The target was the Hypp1036 protein of Branchiostoma lanceolatum.

Target sequence: MSGQEKYKGVAFLPKPSDPKDGLAKVTLKISSLMDQSWPGISVTEVMVPPGTSVYNLMLQAAHDGAVEFEAVWSGKNWSHFIYSINGLKEMQPAAESYTVWAFGDGERNSFHRDVDLVSVKDGDIIEFLYTRFK

Starting binder sequence: QIIYFFDFYFFFNEKNYEIAFKILEKLSPLFQKLIKKAKKEGIDVNEMLRLNRDELRKIVRSILEEYGIPLSDDEVDQIIKQAYYQFQYQQYLQ

Predicted complex (target, then binder):
């Protein structure tokens, strides 16, 4: 379990004092297929420099107070894996009940987990979806 | 700012922010070079960072050696990623 150190992305920072300098506006969606009434479901807008990774988008969102998350670094993948959002953790191996946090563009046609290797641009939608993994 | 360095600070066990600022200062010119190179070559800047991780690691380790701090490649890589986050944000706070 190398690199398995909990990272609590909750932080407090002031918002940028001059956001007109070309920041990207990204829609961040937190969704659950397992419990659609879960209070951690949200849709927010996050301002980040263009080319910011999805992981750093989540750091900024946490800084803004819009989300809490936990992640573990994988040197093999050169990326974090987010395993908990707003207190909802991935279910570890039991028979067939794995769950995962995966992200995509909101169309739910493809999903990714390598949050450090995908960047965002203005107008993007990033949706983290809690779902059953087979 | 102290809040932006929170996870940085955690890696150094609250020793001081001096090391974090030196790392950011030394990495910043290379980050700017890699951003320009990624634009020129048409690849994702985060992939450009990954492709150049050995050079980035070398810079971080040279500073850590000055302070006698031995860290694994995984820990150094996380420092690089967090420094890049801080670097990007500082471009918009001035």
């Amino acid at each position: 379990m190398s690199g398995q150190e909990k990272y609590k992305g909750v932080a407090f920072l002031p918002k940028p004092s001059d956001p007109k300098d070309g920041l990207a506006k990204v829609t961040l969606k937190i969704s659950s297929l397992m419990d659609q009434s879960w209070p951690g479901i949200s849709v927010t807008e996050v301002m980040v420099p263009p080319g910011t990774s999805v992981y750093n988008l989540m750091l900024q969102a946490a800084h803004d107070g819009a989300v809490e998350f936990e992640a573990v670094w994988s040197g093999k993948n050169w990326s974090h894996f987010i395993y908990s959002i707003n207190g909802l953790k991935e279910m570890q191996p039991a028979a067939e009940s794995y769950t995962v946090w995966a992200f995509g563009d909101g169309e739910r046609n493809s999903f990714h987990r390598d949050v450090d290797l995908v960047s965002v641009k203005d107008g993007d939608i990033i949706e983290f979806l809690y779902t059953r993994f087979k | 700012q102290i809040i932006y360095f929170f996870d940085f600070y955690f890696f150094f066990n609250e020793k001081n922010y001096e090391i974090a600022f030196k790392i950011l200062e030394k990495l910043s010119p290379l980050f700017q070079k890699l951003i320009k190179k990624a634009k020129k070559e048409g690849i994702d800047v985060n992939e450009m960072l990954r492709l150049n991780r050995d050079e980035l690691r070398k810079i971080v380790r040279s500073i850590l050696e000055e302070y006698g701090i031995p860290l694994s490649d995984d820990e150094v890589d996380q420092i690089i990623k967090q420094a890049y986050y801080q670097f990007q944000y500082q471009q918009y706070l001035q």

Every structure here was modelled and every verdict on binding is a prediction drawn from those models, not a measurement.

The first mutant carried Q88→L in the binder's fourth helix, where the glutamine had rested against the target's P49. It was predicted to be a much better binder and became the incumbent, the design to beat. The leucine touched both P49 and G51, and the binder settled differently, with its D44 gaining a hydrogen bond to the backbone of target S119 and its Y92 leaving target L23. A nonpolar side chain probably suited this proline and glycine surface better than an amide, which is costly to strip of water.

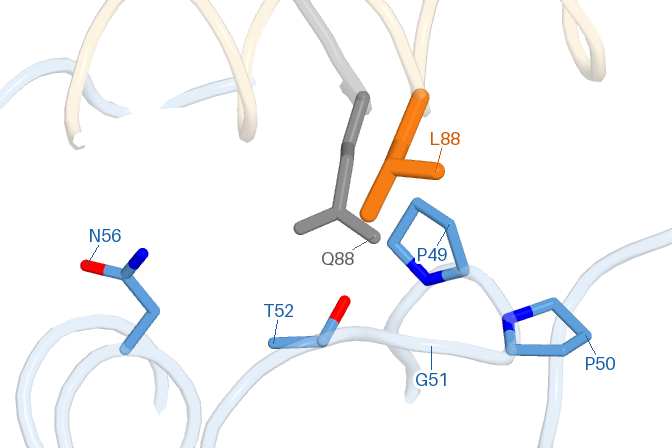
Q88→L near target P49, G51 and T52, with the old side chain gray, the new one orange and target residues blue. Only one of the repeated predictions is pictured each time, with dashes for its possible hydrogen bonds; only those that persist from model to model count as bonds in the text.

F8→M was paired with D74→G. Binder F8, in the first helix, had no steady contact, while D74, in the fourth, lay against target W73 and hydrogen-bonded to it. Modelled with the target, this mutant seemed a far weaker binder. M8 reached target Y7, but G74 only grazed W73, and the repositioned binder lost the salt bridge from its K81 to target D116. Glycine removes the carboxylate and tends to loosen a helix, making it the likelier culprit, though it was not tested alone.

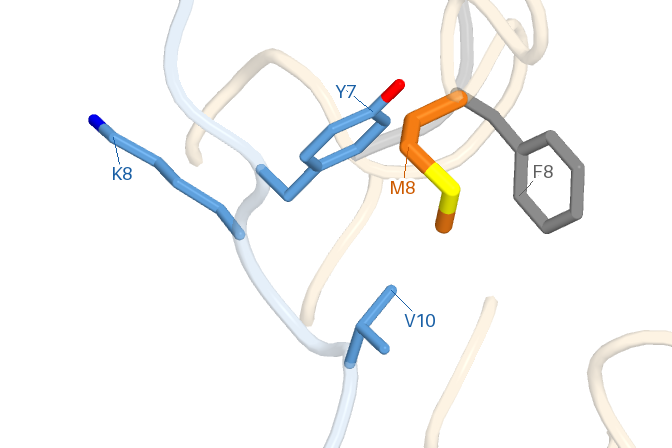
F8→M near target Y7, K8 and V10, with the old binder laid onto the new pose.

Y85→F and Y89→W changed two aromatics of the fourth helix. Y85 had touched target F12, T52 and N56 and hydrogen-bonded to Q60; Y89 had touched target P14 and P49. The computed reading was a probable gain in affinity, and the pair joined L88 in the incumbent. F85 kept T52 and N56 without the hydrogen bond, W89 spread across target P16, L23, V48 and P49, and binder N46 gained a hydrogen bond to target S119. The larger indole plausibly covered this nonpolar patch better, but the credit could not be divided.

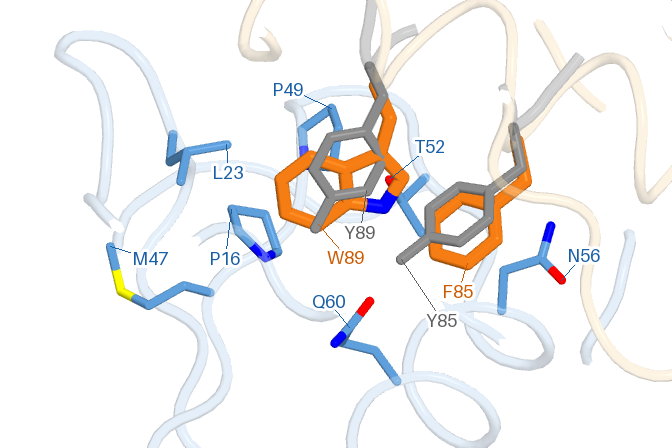
Y89→W and Y85→F among target P16, L23, P49, T52, N56 and Q60.

R53→L and K81→M each replaced a positive charge. Binder R53, in the third helix, had leaned on target W78; K81 had lain against W73 and W78 while forming a salt bridge and a backbone hydrogen bond with target D116. The mutant was predicted to perform worse than the incumbent. Both new side chains kept their neighbours, but the polar links to D116 vanished, and as the binder moved, its L49 left W78 and its N46 lost the bond to S119. Either substitution, or the movement, could have been responsible.

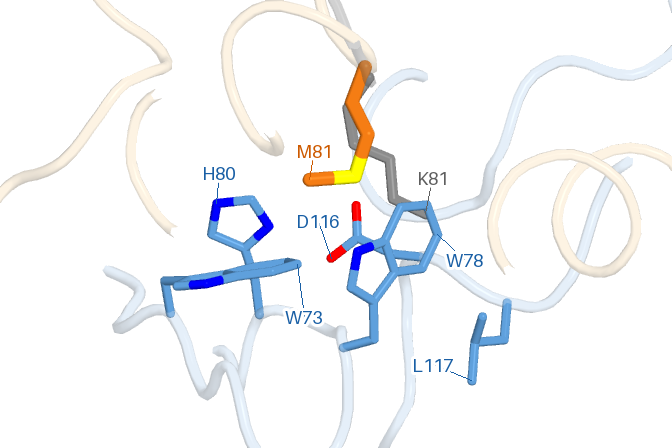
K81→M beside target W73, W78 and D116.

Y4→F, R50→Q and L88→M came together. Y4, in the binder's N-terminal loop, had touched target L13 and P14; R50, in the third helix, target W78 and L117; and L88, target P49. The models indicated a probable impairment. F4 merely brushed target F12, while Q50 and M88 kept the old partners. Flexible methionine may have fitted P49 less snugly than leucine, but this mutant could not separate that from the loop's lost contacts.

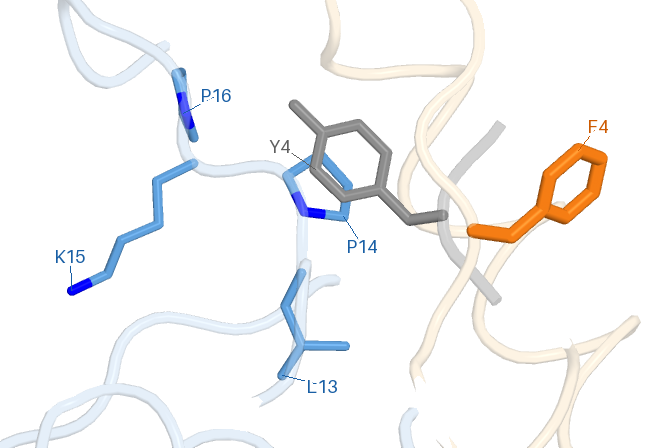
Y4→F near target L13, P14 and P16.

Y4→D alone put a small acid in place of the ring that touched target L13 and P14. It was predicted to be a neutral change, and the incumbent stayed. The binder adjusted its position, and D4 made only glancing contact with target Y7. The tyrosine's contacts therefore seemed to be worth little.

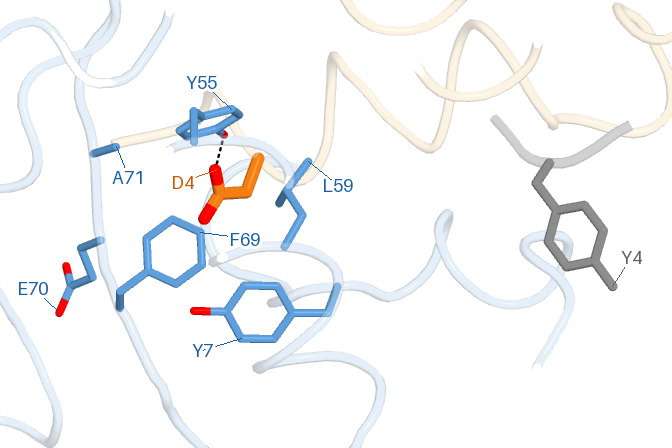
Y4→D with target Y7, Y55, L59 and F69, the old binder laid onto the new pose.

The next mutant combined F5→L, R50→K and K81→N. Binder F5 had grazed target F12, R50 had touched W78 and L117, and K81 had bridged to D116 beside the two tryptophans. In the modelled complex it seemed no different as a binder and was not kept. L5 had no steady partner, K50 retained its neighbours and hydrogen-bonded to the backbone of target N77, and N81 hardly reached the target. Either the salt bridge was dispensable or the new bond compensated.

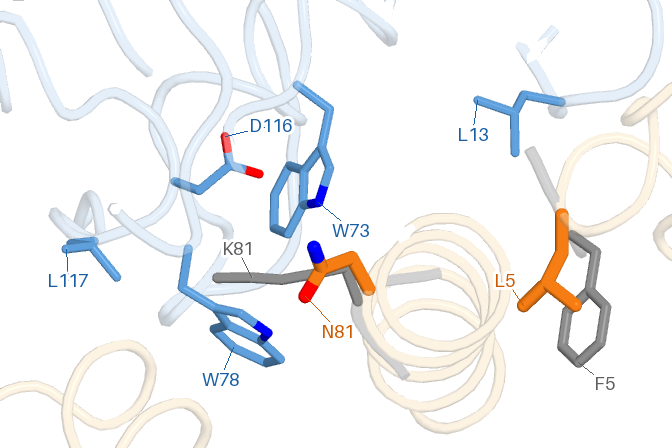
K81→N and F5→L with target L13, W73, W78 and D116.

Y4→K and F5→I removed the loop aromatics that had touched target L13 and P14 and grazed F12, respectively. The prediction was no real difference in affinity, so the incumbent remained. The binder moved, and neither new residue held a steady contact, further suggesting that this loop contributed little.

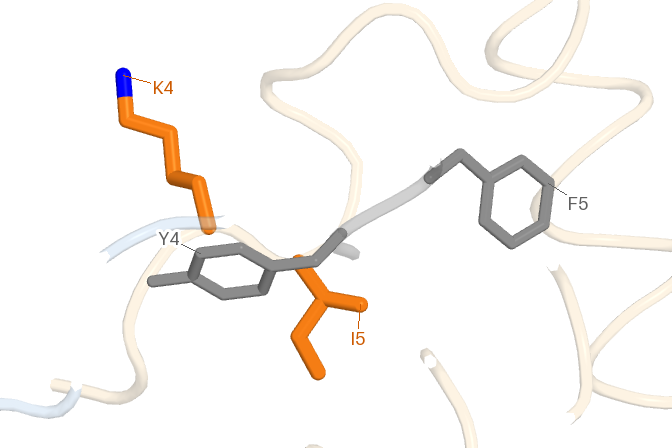
Y4→K and F5→I, with the old binder laid onto the new pose and no target residue close enough to draw.

D44→P, D74→N and Y92→E altered widely separated sites. Binder D44, in the loop before the third helix, had touched target V118 and hydrogen-bonded to the side chain and backbone of S119. D74 had bonded to target W73, and Y92 had lain along target K20, G22, L23 and P49, bonding to the G22 backbone. This mutant was predicted to perform far worse than the incumbent. It could not be placed reliably on the target, so no new contacts could be read. Proline cannot reproduce an aspartate's hydrogen bonds, but any of the substitutions might have contributed.

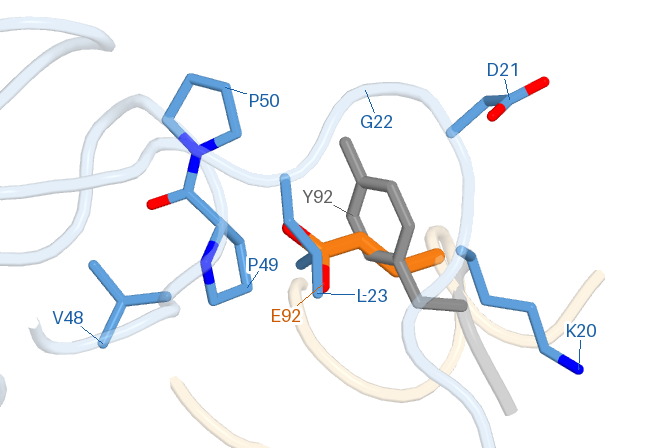
Y92→E near target K20, G22, L23 and P49, with the mutant laid onto the earlier design's pose.

D7→T changed a binder loop residue with no steady contact, and K81→E reversed the charge paired with target D116. The computed result was probably a wash, and neither was adopted. T7 stayed free, the binder repositioned, and E81 sat close to the like-charged D116. Since even this was tolerated, the salt bridge seemed inessential, and its loss alone was a poor explanation for the earlier R53→L, K81→M result.

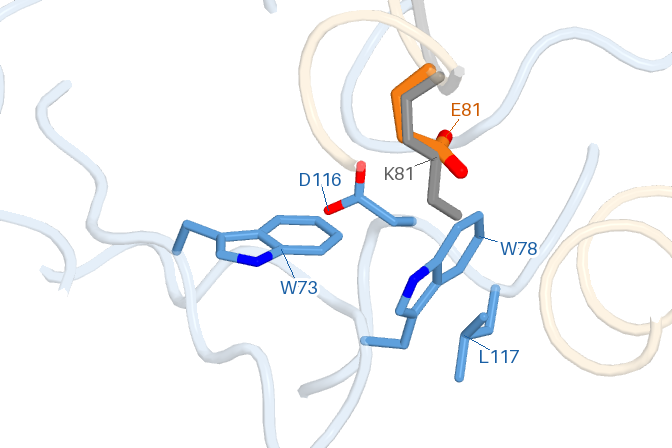
K81→E beside target W73, W78 and D116.

Y4→A trimmed the side chain touching target L13 and P14, while R53→Y put a ring where arginine had leaned on target W78. The change was predicted to be neutral and was not carried forward. A4 just brushed L13, Y53 kept W78, and binder Q78 gained a hydrogen bond to target H80. The tryptophan apparently accepted a flat aromatic neighbour as readily as arginine.

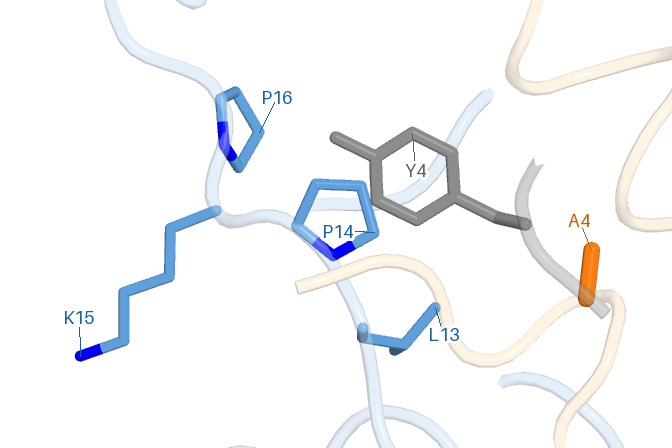
Y4→A near target L13, P14 and P16.

L88→F enlarged the side chain resting on target P49. Modelled in the complex, it seemed a weaker binder. The ring reached target P49, G51 and T52, but the binder was displaced: its D44 left target V118, its N46 lost the bond to S119, and its Y4 left L13. Extra local contact probably came at the expense of the overall fit.

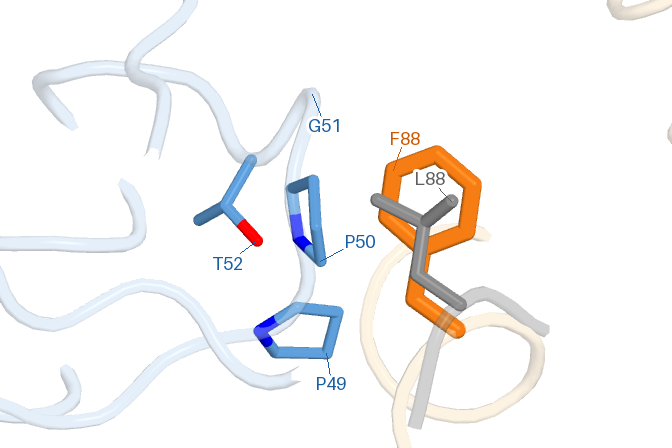
L88→F against target P49, P50, G51 and T52.

I2→L and F6→L returned to the N-terminal loop, where I2 had skimmed target P14 and F6 had no steady partner. The computed affinity was essentially unchanged, and the incumbent stood. Neither leucine made a lasting contact, as might be expected of a loosely engaged segment.

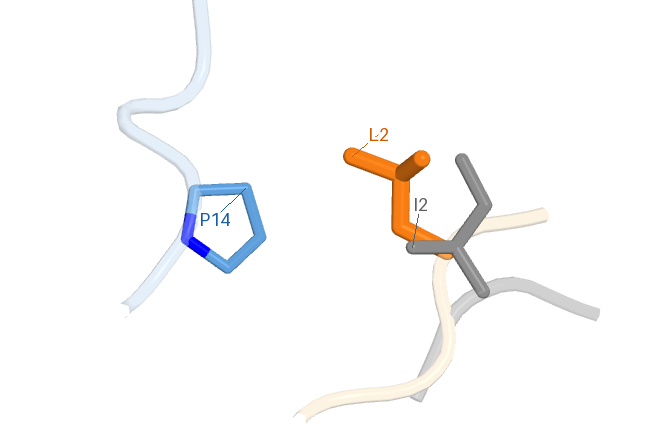
I2→L near target P14.

D44→L and N46→I made two polar residues hydrophobic. Both had hydrogen-bonded to target S119; N46, in the third helix, had also bonded to the backbone of target G51 and touched S53 and L117. The mutant was predicted to perform far worse than the incumbent. L44 lost steady contact, and I46 lay against target W78 and L117 without the old bonds. New contacts elsewhere did not compensate, suggesting that the surface around S119 needed polar partners at one or both positions.

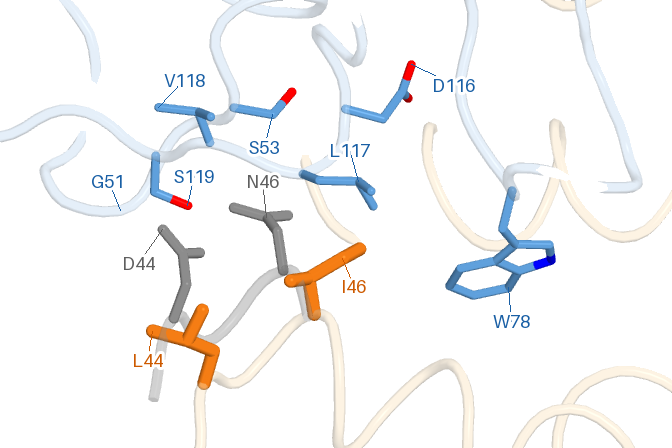
N46→I and D44→L near target G51, S53, L117, V118 and S119.

F6→Y added a hydroxyl to a binder residue without steady contacts, and R50→Q removed the charge beside target W78 and L117. The models suggested a probable wash, leaving the incumbent in place. Y6 remained free and Q50 kept both neighbours, although the binder moved. With Q50 tolerated here and position 4 so permissive, L88→M became the main suspect in the earlier mutant that contained it.

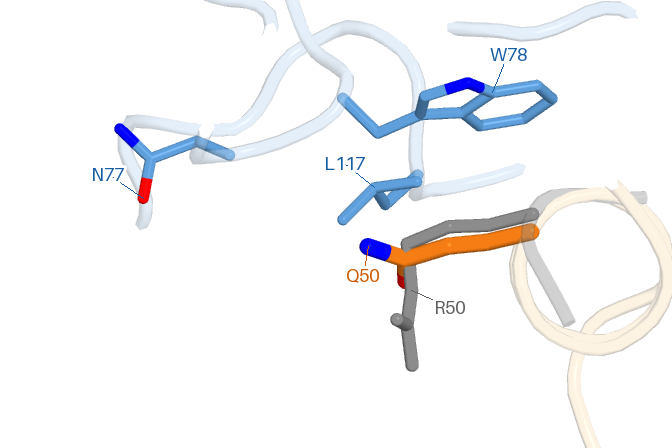
R50→Q beside target N77, W78 and L117.

L49→V, R50→K and Y92→A all reduced side-chain size. Binder L49 had touched target W78, R50 had touched W78 and L117, and Y92 had stretched along target K20, G22, L23 and P49, with a hydrogen bond to the G22 backbone. This was predicted to be a better binder, and all three substitutions entered the incumbent. V49 and K50 kept the same partners, while A92 retained only P49. The contacts did not explain the gain, and no substitution was isolated.

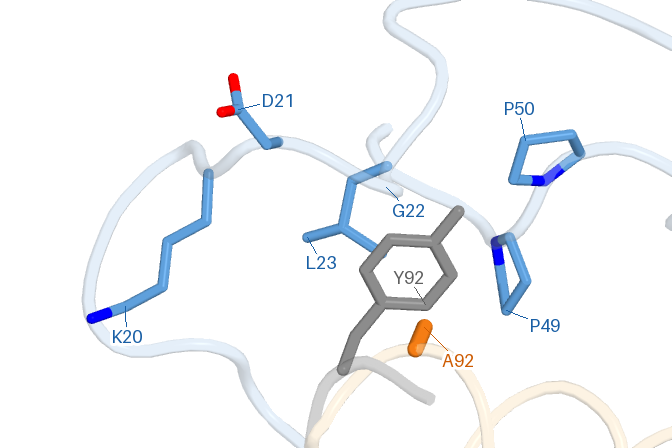
Y92→A near target K20, G22, L23 and P49.

I3→V shortened a binder loop residue that had only skimmed target F12. In the model it seemed no different as a binder and was not retained. V3 had no steady contact, and as the binder resettled, its L88 reached target G51. The missing methyl group probably had little to do at the interface.

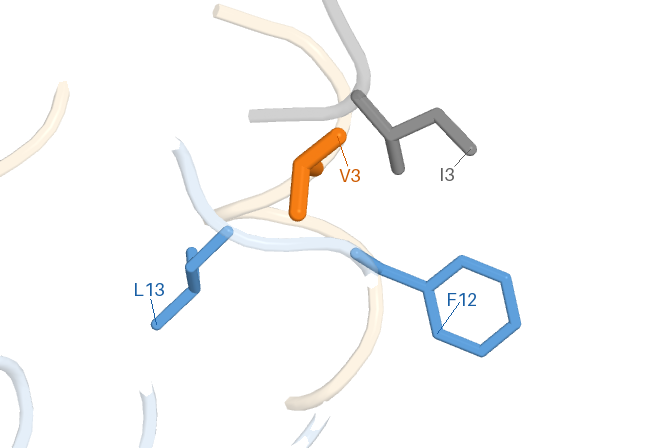
I3→V near target F12 and L13.

N46→S shortened the residue that hydrogen-bonded to target G51 and S119 and touched S53 and L117. The prediction was no real difference in affinity, and the incumbent was kept. S46 still touched L117 and bonded to S119 through both side chain and backbone, while binder Y84 picked up a bond to the G51 backbone as the complex adjusted. Serine probably preserved the polar pairing that isoleucine could not offer.

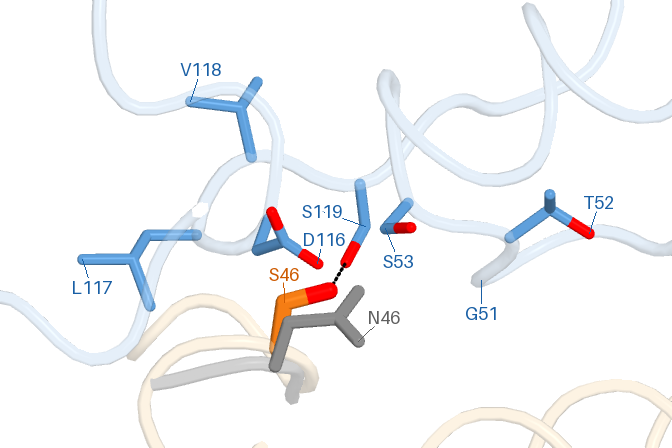
N46→S near target G51, S53, L117 and S119.

The best design overall thus carried L49→V, R50→K, Y85→F, Q88→L, Y89→W and Y92→A. It had a confidently modelled interface and was predicted to bind far better than the starting design.

Final binder sequence: QIIYFFDFYFFFNEKNYEIAFKILEKLSPLFQKLIKKAKKEGIDVNEMVKLNRDELRKIVRSILEEYGIPLSDDEVDQIIKQAYFQFLWQQALQ

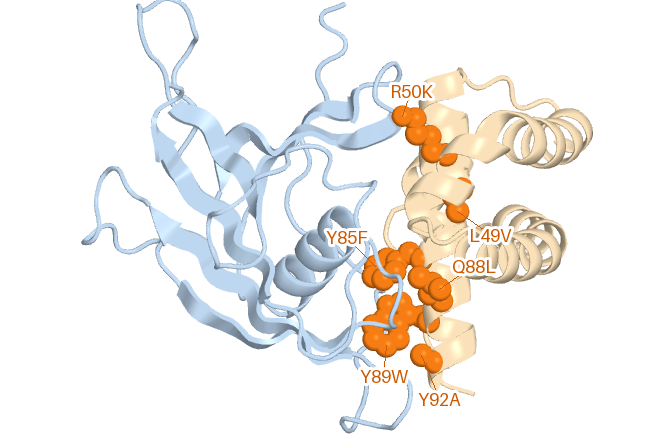
The whole final complex, with the target pale blue, the binder pale orange and the side chains that differ from the start as orange spheres.

The predictions favored a binder whose third and fourth helices spanned a nonpolar patch, a polar site and two tryptophans on the target. Against the patch around target P49, they favored leucine at binder position 88 over glutamine, phenylalanine and probably methionine, along with F85 and W89 as a pair; alanine sufficed at 92. At target S119, they favored hydrogen-bonding partners: aspartate at binder position 44 and asparagine or serine at 46. Beside target W73, aspartate at 74 was the safest choice, although its replacements, like those at 44, were only tested in combination.

Around target W78 the models were more permissive, accepting leucine or valine at binder position 49, arginine, lysine or glutamine at 50, and arginine or tyrosine at 53. Position 81 did not appear to need a positive charge, and changes in the N-terminal loop brought no predicted gain. The predictions argued against extra bulk at 88, against making 44 and 46 or 53 and 81 hydrophobic together, and, less certainly, against giving up either aspartate at 44 or 74.